# Fitting a nanobody to an acidic, greasy patch on a CRM domain

The target is a CRM domain-containing protein; CRM domains are known as RNA-binding modules. The site on it poses a mixed chemical problem. A glycine-containing loop offers backbone for pairing, greasy side chains lie close by, and acidic residues sit among them. A binder has to bury oil against oil while answering negative charge with positive charge. The binder here is a nanobody, a single antibody domain. Every structure and every outcome below is a computed prediction; none has been measured.

Target, CRM domain-containing protein: MMSAIPTHVLRQAKSRDFRPSVRIGKAGLSETVLEEIRQQLQSRELVKIKVNKGLFEREQRSDVWNHLAENTGSTLVLQRGNIGVLWRR

Starting nanobody: EVQLQASGGGFVQPGGSLRLSCAASGSTLSSLAVGWFRQAPGKEREFVSAISSSGGDTSYYADSVKGRFTISRDNSKNTVYLQMNSLRAEDTATYYCAPLRLFRSFFIVLYWGQGTQVTVSS

The two are predicted to dock like this:
């Protein structure tokens, strides 16, 4: 599945001091949000994203996170509820 | 590349009705899902309604508008409509229509255009 994620990446992604820098709000997912994520990944190895509570059903969440990773050229390294972390390999 | 234009906004009294139009230039709306969104001053933009692409139209509504708003499509006019009935002050906002892409189980807004102002007078 997601093989060979370095230990230091997983540790950074789980850090208590690592705050979300992208929020997906009541208008949902858009190409504008995808572009914001791409821009942040140009200067950051990790981007933490918070999705508005109730925006997606539980059954949809895996698809949302996979879509975000695929469409930003990044790897999903952490998913916890409405929080996800994307890694620029 | 598809440009969608929202129109039909205006001033209306509480309890009144208004129909918004979403038209495309240079492209066919029948192959696109279309969504309506709104943004009130000082608030974030929020989902209102969506209609799937042609061939089996499915309509979606935010809970706040169910029973009052109806989305529809007229392919002969290349237009999507939002019929808004029983309008309330909280419906005051700029309304936007946007092309959507369906990915498995959710919609993605492709891009934003200009909106049309709806003001429900107190």
């Amino acid at each position: 599945m997601m093989s060979a994620i370095p230990t230091h990446v997983l540790r950074q992604a789980k850090s208590r001091d690592f705050r979300p820098s992208v929020r997906i709000g009541k208008a949902g997912l858009s190409e504008t949000v995808l572009e914001e994520i791409r821009q942040q990944l140009q200067s950051r190895e990790l981007v933490k994203i918070k999705v508005n509570k109730g925006l997606f059903e539980r059954e949809q969440r895996s698809d949302v996170w996979n879509h975000l990773a695929e469409n930003t050229g990044s790897t999903l390294v952490l998913q916890r509820g409405n929080i996800g972390v994307l890694w620029r390999r | 590349e598809v440009q969608l234009q929202a129109s039909g906004g205006g001033f209306v009294q509480p309890g009144g009705s208004l129909r918004l139009s979403c038209a495309a230039s240079g492209s066919t709306l029948s192959s696109l899902a279309v969504g309506w969104f709104r943004q009130a001053p000082g608030k974030e933009r929020e989902f209102v309604s969506a209609i799937s692409s042609s061939g089996g139209d499915t309509s979606y509504y935010a809970d706040s508008v169910k029973g009052r708003f109806t989305i529809s499509r007229d392919n002969s006019k290349n237009t999507v409509y939002l019929q808004m009935n029983s309008l309330r002050a909280e419906d005051t906002a700029t309304y936007y229509c946007a092309p959507l892409r369906l990915f498995r189980s959710f919609f993605i807004v492709l891009y934003w255009g200009q909106g049309t102002q709806v003001t429900v007078s107190s």

Residues are numbered sequentially along each chain shown, not by an antibody scheme.

In the starting model, the nanobody's framework covers one edge of the site. F37, R45 and W112 pack against target A27, while E44 and E46 lie against target K26. R45 and F47 also pair backbone to backbone with A27 and K26. The long CDR3 loop does the rest. Its R101 forms a salt bridge with target E31, and its R104 forms one with target D63. Between them, F106 packs among target L29, F56, D63, V64 and H67, and V109 pairs through its backbone with L29 and E31. Each mutant below is compared with the parent, meaning the best design so far.

## S105->T

S105 is in CDR3, next to the key arginine R104. In the parent its backbone hydrogen-bonds to target Q60, and the residue also packs on Q60 and hydrogen-bonds to D63. The replacement keeps the hydroxyl and adds a methyl group.

This mutant is predicted to destabilize the complex strongly, so the parent stays. The model no longer places T105 reliably against the target. The contacts don't explain so large a loss from so small a change.

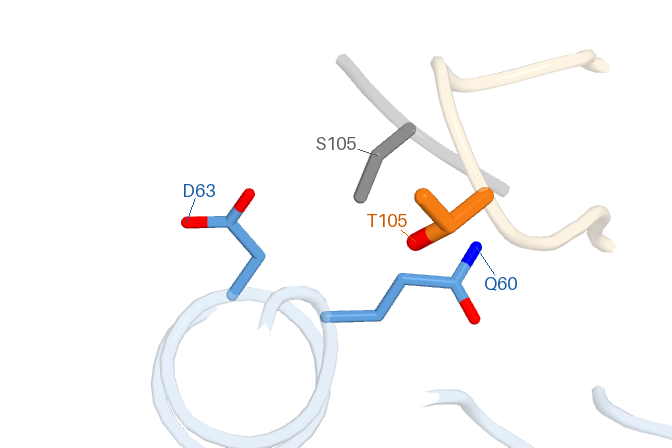
Close-up of S105->T laid onto the parent's pose, with the old side chain gray, the new one orange and target residues Q60 and D63 blue. Dashes in these pictures mark polar contacts in a single prediction; some don't hold up in repeat predictions, and the text doesn't count them.

## I108->V

I108 lies further along CDR3, where its greasy side chain packs on target L29, S30 and H67. Valine is also greasy, but slightly smaller.

The replacement is predicted to destabilize the complex, again by a large margin, and is not kept. No dependable position emerges for V108. Valine suits a greasy neighborhood almost as well as isoleucine does, so the contacts leave the size of this effect unexplained.

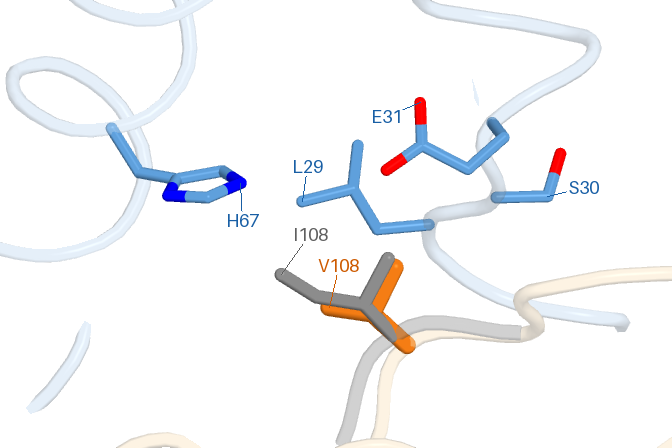
Close-up of I108->V laid onto the parent's pose, with target residues L29, S30, E31 and H67.

## F103->V

F103 sits in CDR3 between the two arginines, and its aromatic ring packs on target H67. Valine is much smaller and has no ring.

This mutant is predicted to stabilize the complex, a plain gain, and it becomes the parent. V103 still packs on H67. The likely reason is size: a compact greasy side chain seems enough here, and the bulk of phenylalanine may be a burden.

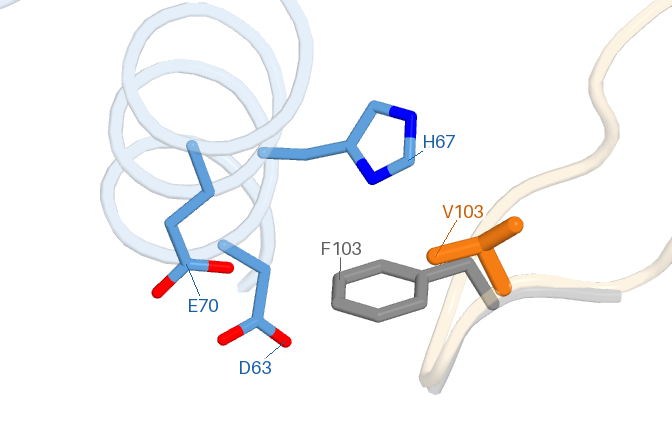
Close-up of F103->V, with target residues D63, H67 and E70.

## R104->T, F106->L and F107->W

Three neighbors in CDR3 change together. In the parent, R104 packs on target D63, F106 packs among L29, F56, D63, V64 and H67, and F107 makes only slight contact with L29.

Together the replacements are predicted to destabilize the complex strongly, and the parent is retained. None of the three new residues has a trustworthy placement. Threonine gives up the positive charge near acidic D63, which may contribute, but the blame can't be divided among the three.

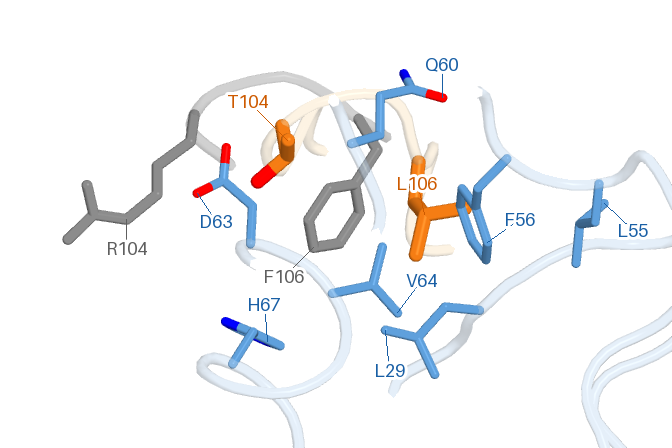
Close-up of R104->T and F106->L laid onto the parent's pose, with target residues L29, L55, F56, Q60, D63, V64 and H67.

## S105->T, now beside V103

The same replacement returns, this time in a parent that carries V103 in place of F103. S105 still hydrogen-bonds to target Q60 through its backbone and to D63.

Here the mutant is predicted to leave the stability of the complex about unchanged, and the parent stays as it is. T105 keeps both hydrogen bonds, as might be expected when the hydroxyl is retained. The heavy penalty seen beside F103 is gone, so the effect of this residue appears to depend on its surroundings.

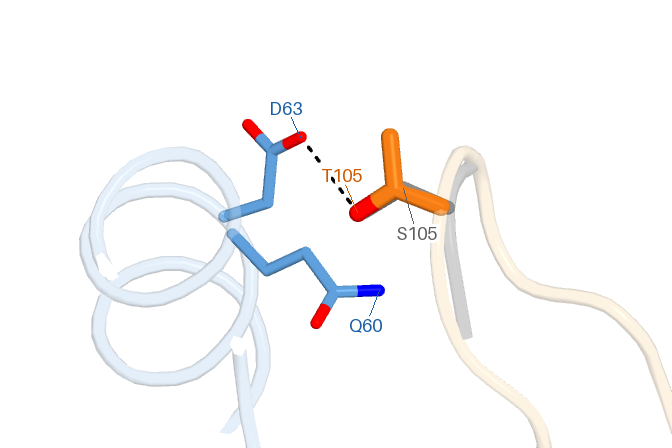
Close-up of S105->T in the V103 parent, with target residues Q60 and D63.

## L29->I, S105->T and I108->V

This mutant combines a CDR1 replacement with two in CDR3. The nanobody's own L29 has no steady contact with the target. S105 hydrogen-bonds to target Q60 and D63, and I108 packs on target L29, S30 and H67.

The combination is predicted to stabilize the complex, another plain gain, and all three replacements are carried forward. I29 still lacks a steady target contact, T105 keeps only its backbone bond to Q60, and V108 packs on L29 and S30 but no longer on H67. The listed contacts shrink, so they don't explain the gain. S105->T alone was neutral in this parent, which leaves L29->I, I108->V or the combination as possible sources.

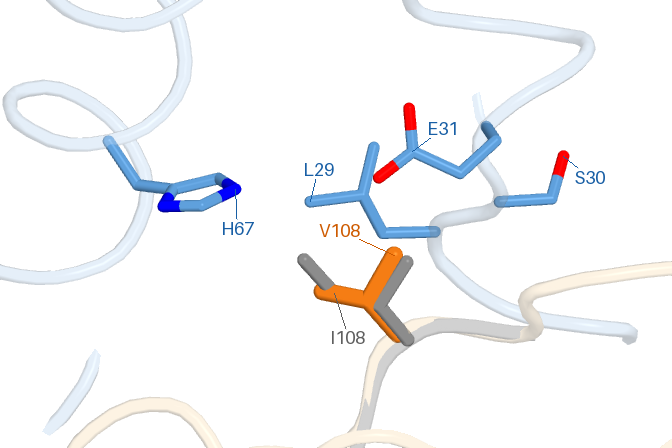
Close-up of I108->V from the triple mutant, with target residues L29, S30, E31 and H67.

## V103->P

V103 packs on target H67. Proline is also compact and largely nonpolar, but its ring stiffens the backbone.

The mutant is predicted to destabilize the complex by a wide margin and is dropped. P103 finds no credible position. Since proline is not bulky, its rigidity is the likelier problem, perhaps because it disturbs the path of the loop.

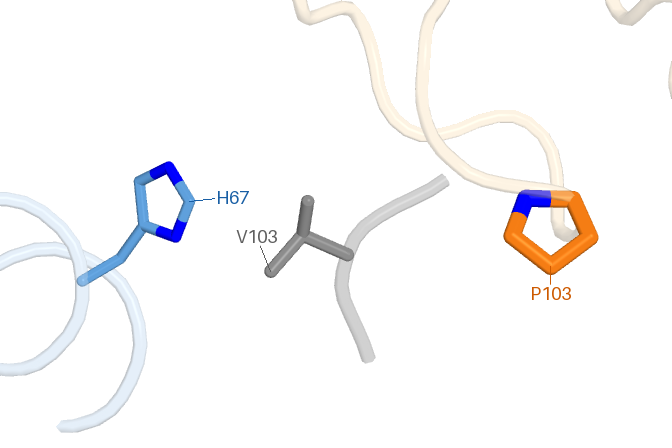
Close-up of V103->P laid onto the parent's pose, with target residue H67.

## F106->Y

F106 is the most connected side chain in CDR3, packing on target L29, F56, D63, V64 and H67. Tyrosine keeps the aromatic ring and adds a hydroxyl.

That one addition is predicted to destabilize the complex strongly, and the parent keeps its phenylalanine. Y106 cannot be placed with confidence. A polar group introduced among largely greasy neighbors is a plausible cause.

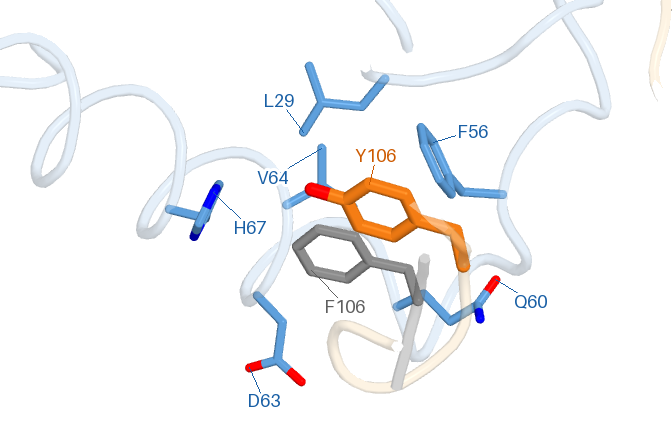
Close-up of F106->Y laid onto the parent's pose, with target residues L29, F56, Q60, D63, V64 and H67.

## F106->L, V109->N and L110->T

F106 fills the mixed pocket just described. V109 pairs through its backbone with target L29 and E31 and packs on S30, while L110 only grazes E31.

The triple mutant is predicted to destabilize the complex, with a large loss, and is set aside. The new residues all lack a reliable pose. Leucine is greasy but not aromatic, and the other two replacements are more polar than what they replace; any of these changes could matter, and none is isolated.

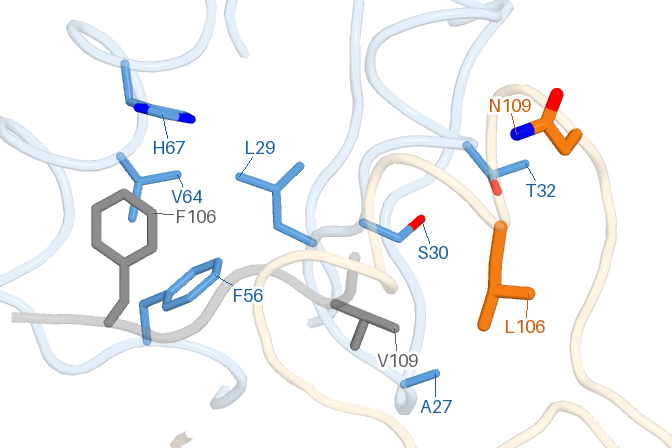
Close-up of F106->L and V109->N laid onto the parent's pose, with target residues A27, L29, S30, T32, F56, V64 and H67.

## R104->N, F106->R and V109->M

In this parent R104 both packs on target D63 and forms a salt bridge with it. F106 occupies its pocket, and V109 holds its backbone pairing with L29 and E31.

The prediction is again strong destabilization, and the parent is unchanged. The model loses track of all three positions. Positive charge is removed opposite D63 and added where a greasy ring had been, a poor exchange on simple chemical grounds, although the separate effects remain unknown.

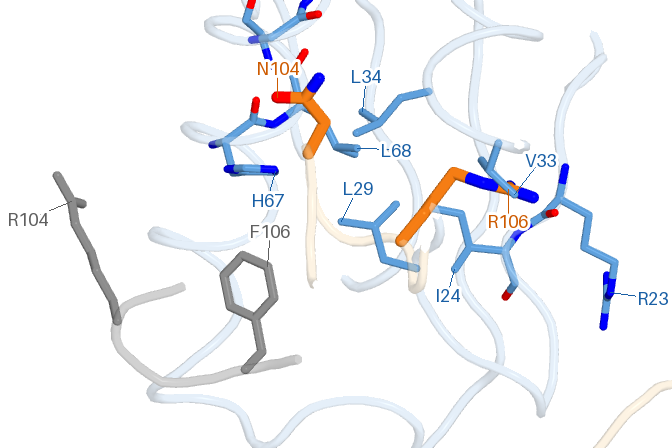
Close-up of R104->N and F106->R laid onto the parent's pose, with nearby target residues including L29, L34, H67 and L68.

## R101->K, V103->L and V109->P

R101 forms the salt bridge with target E31, V103 packs on H67, and V109 pairs with L29 and E31 through its backbone. Lysine retains the positive charge, leucine is a larger greasy residue, and proline is rigid.

These replacements together are predicted to destabilize the complex strongly, so none is adopted. No new contact can be assigned with confidence. Proline is a plausible culprit where the backbone itself does the pairing, but the mutant doesn't single it out.

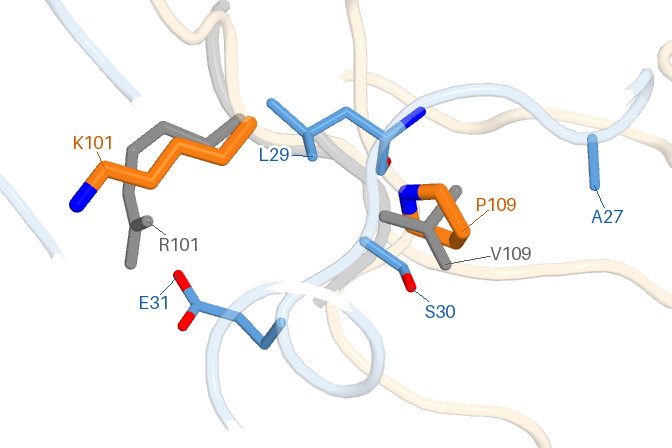
Close-up of R101->K and V109->P laid onto the parent's pose, with target residues A27, L29, S30 and E31.

## R104->Y, T105->V and L110->Y

R104 carries the salt bridge to target D63, T105 hydrogen-bonds to Q60 through its backbone, and L110 lies at the fringe of E31.

The outcome is a predicted large destabilization, and the parent remains in place. The modelled positions of the replacements are not dependable. Tyrosine at 104 has no positive charge to offer D63, a probable part of the loss, though three changes are mixed here.

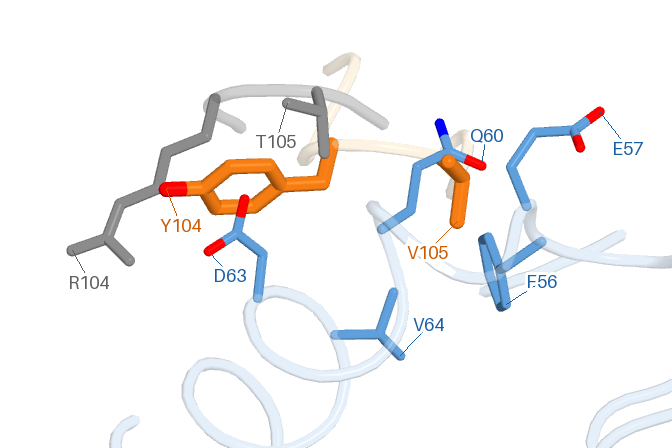
Close-up of R104->Y and T105->V laid onto the parent's pose, with target residues F56, E57, Q60, D63 and V64.

## R101->K, F107->L and V109->T

R101 pairs with target E31, F107 brushes L29, and V109 combines its backbone pairing to L29 and E31 with packing on S30.

The mutant is predicted to destabilize the complex greatly and is not carried forward. Its new side chains have no convincing placement. Lysine preserves the charge at 101, so charge loss is not the explanation, and the contacts don't show which replacement is responsible.

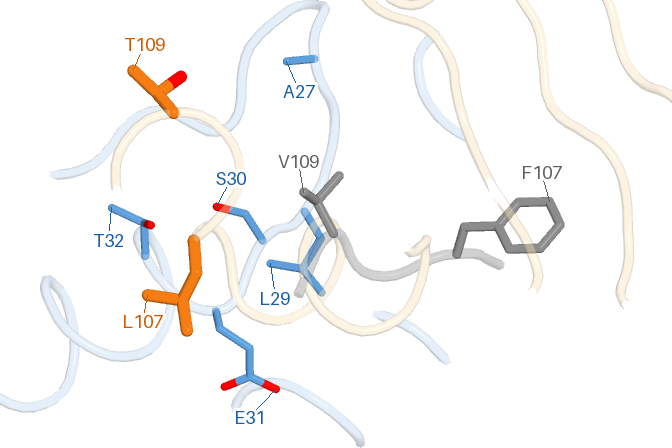
Close-up of F107->L and V109->T laid onto the parent's pose, with target residues A27, L29, S30, E31 and T32.

## V103->L

V103 packs on target H67, and here it changes alone. Leucine is just as greasy but larger.

Even so, the replacement is predicted to destabilize the complex strongly, and valine stays. L103 does not settle into a reliable pose. With phenylalanine also less favorable than valine at this position, limited room is a reasonable inference.

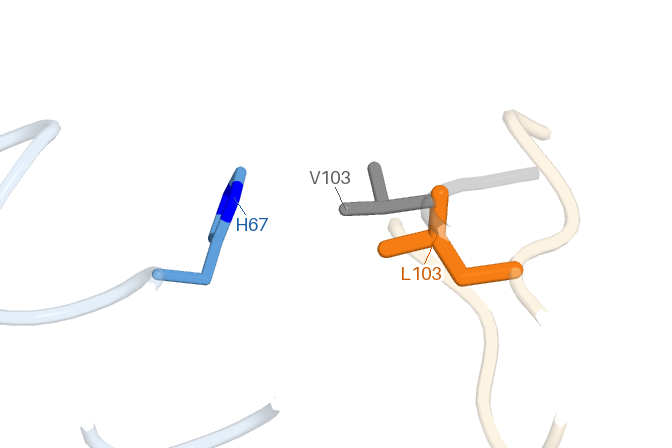
Close-up of V103->L laid onto the parent's pose, with target residue H67.

## V103->L, T105->G and V109->T

The leucine appears again with two partners. V103 packs on target H67, T105 hydrogen-bonds to Q60 through its backbone, and V109 pairs with L29 and E31.

This mutant, too, is predicted to destabilize the complex by a large margin, and the parent holds. None of the replacements is confidently positioned. V103->L alone gave a similarly large loss, so it may suffice to explain this one; the other two remain unjudged.

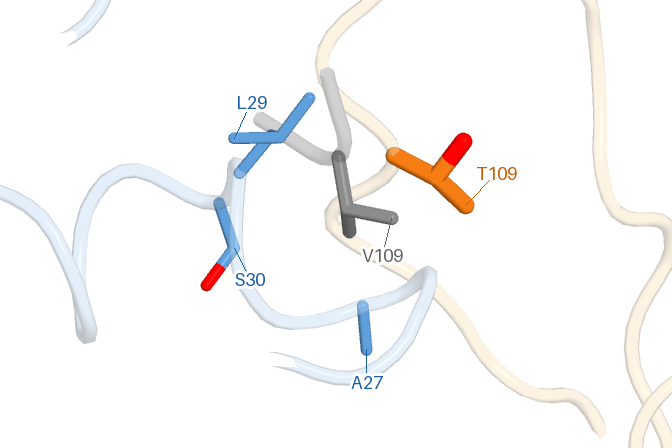
Close-up of V109->T, with target residues A27, L29 and S30.

## T105->P

T105 touches the target through its backbone, with a hydrogen bond to Q60. Proline replaces it alone.

The complex is predicted to be strongly destabilized, and T105 is kept. P105 has no believable placement. Proline restricts the backbone, which probably matters at a position whose contact is made by the backbone.

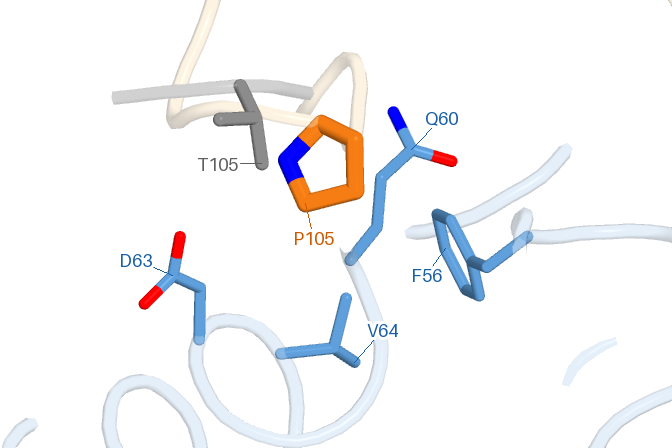
Close-up of T105->P laid onto the parent's pose, with target residues F56, Q60, D63 and V64.

## V108->L

V108 packs on target L29 and S30. Leucine offers a larger greasy side chain at the same point.

The replacement is predicted to destabilize the complex, with a large effect, and is rejected. Yet L108 is placed with more contacts than before, reaching E31 and L34 as well as L29 and S30. The contacts therefore don't explain the loss; they show that touching more of the target need not improve the prediction.

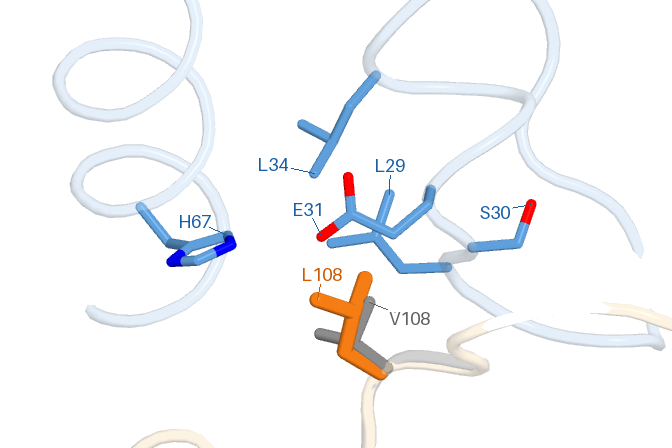
Close-up of V108->L, with target residues L29, S30, E31, L34 and H67.

## T105->G, V108->I and L110->D

T105 bonds to target Q60 through its backbone, V108 packs on L29 and S30, and L110 lightly meets E31. The mutant brings in a flexible glycine, a larger greasy side chain and a negative charge.

Together they are predicted to destabilize the complex strongly, leaving the parent as it was. The model offers no firm pose for any of them. Aspartate near acidic E31 would be expected to repel it, a possible contribution that this combination can't isolate.

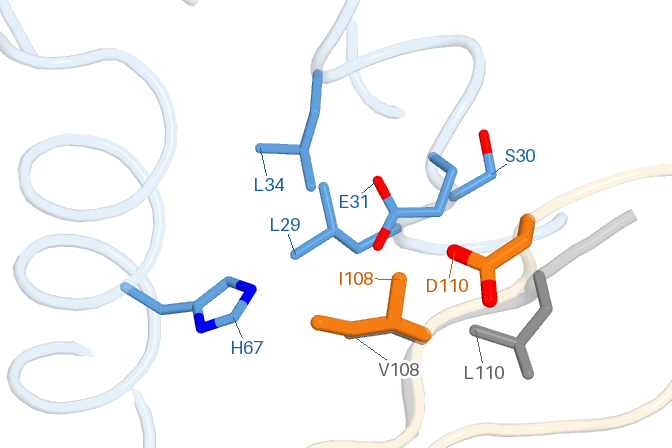
Close-up of V108->I and L110->D laid onto the parent's pose, with target residues L29, S30, E31, L34 and H67.

## R104->N

R104 packs on target D63 and forms a salt bridge with it. Asparagine is shorter, polar and uncharged, and it is the only change.

The mutant is predicted to destabilize the complex strongly, and the parent keeps its arginine. N104 has no secure position. Asparagine cannot supply the positive charge that pairs with D63, the most likely reason for the loss.

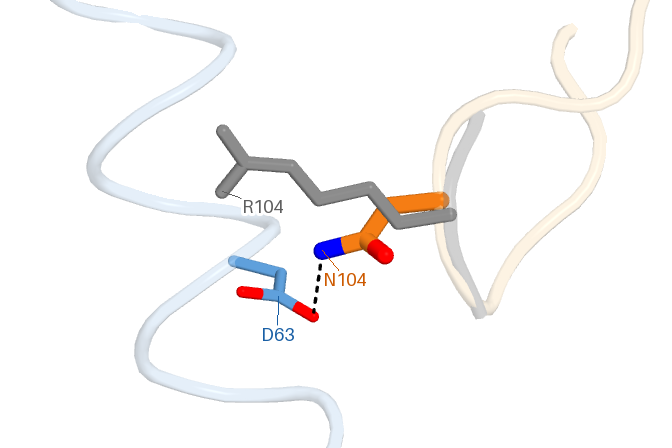
Close-up of R104->N, with target residue D63.

## The resulting design

The best design is the parent that carries L29->I, F103->V, S105->T and I108->V. It is predicted to be far more stable in complex than the starting nanobody, and its interface is modelled with moderate confidence.

Final nanobody: EVQLQASGGGFVQPGGSLRLSCAASGSTISSLAVGWFRQAPGKEREFVSAISSSGGDTSYYADSVKGRFTISRDNSKNTVYLQMNSLRAEDTATYYCAPLRLVRTFFVVLYWGQGTQVTVSS

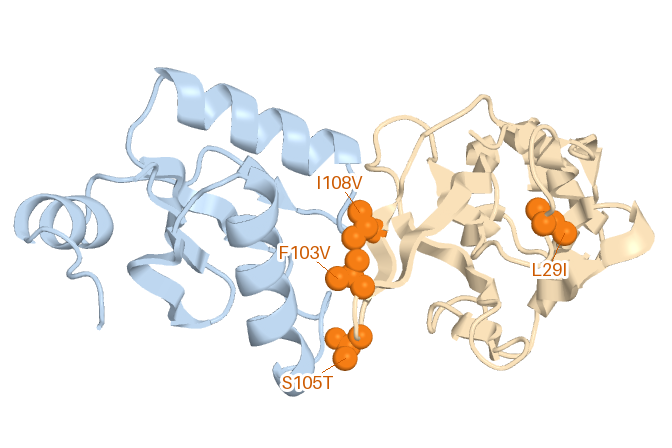
The whole final complex, with the target pale blue, the binder pale orange and the side chains that differ from the start shown as orange spheres.

## What this target wants from a binder

The predictions favor arginine at 104, opposite target D63. Asparagine alone brings a large predicted loss, and the mutants with threonine or tyrosine there fare no better, though they carry other changes. At 106 they favor phenylalanine in the pocket lined by L29, F56, D63, V64 and H67. Even tyrosine is costly, while leucine and arginine were tried only in combinations.

Position 103, against H67, favors compact valine over phenylalanine, leucine or rigid proline. Position 105 needs a backbone free to meet Q60: serine and threonine are equivalent beside V103, but proline is best avoided. At 108 a greasy side chain is favored, with valine in the final design and leucine strongly disfavored. The choice between valine and isoleucine depends on context, because valine hurt in the starting design yet belongs to a favorable combination later.

Some lessons stay tentative. R101 faces E31 and V109 pairs with L29 and E31, so keeping both is prudent, but their replacements were never tested alone. The framework contacts with K26 and A27 persist in the final model without having been tested at all. Above all, the predictions favor matching charge and fit over adding bulk, and rechecking a replacement when its neighbors change.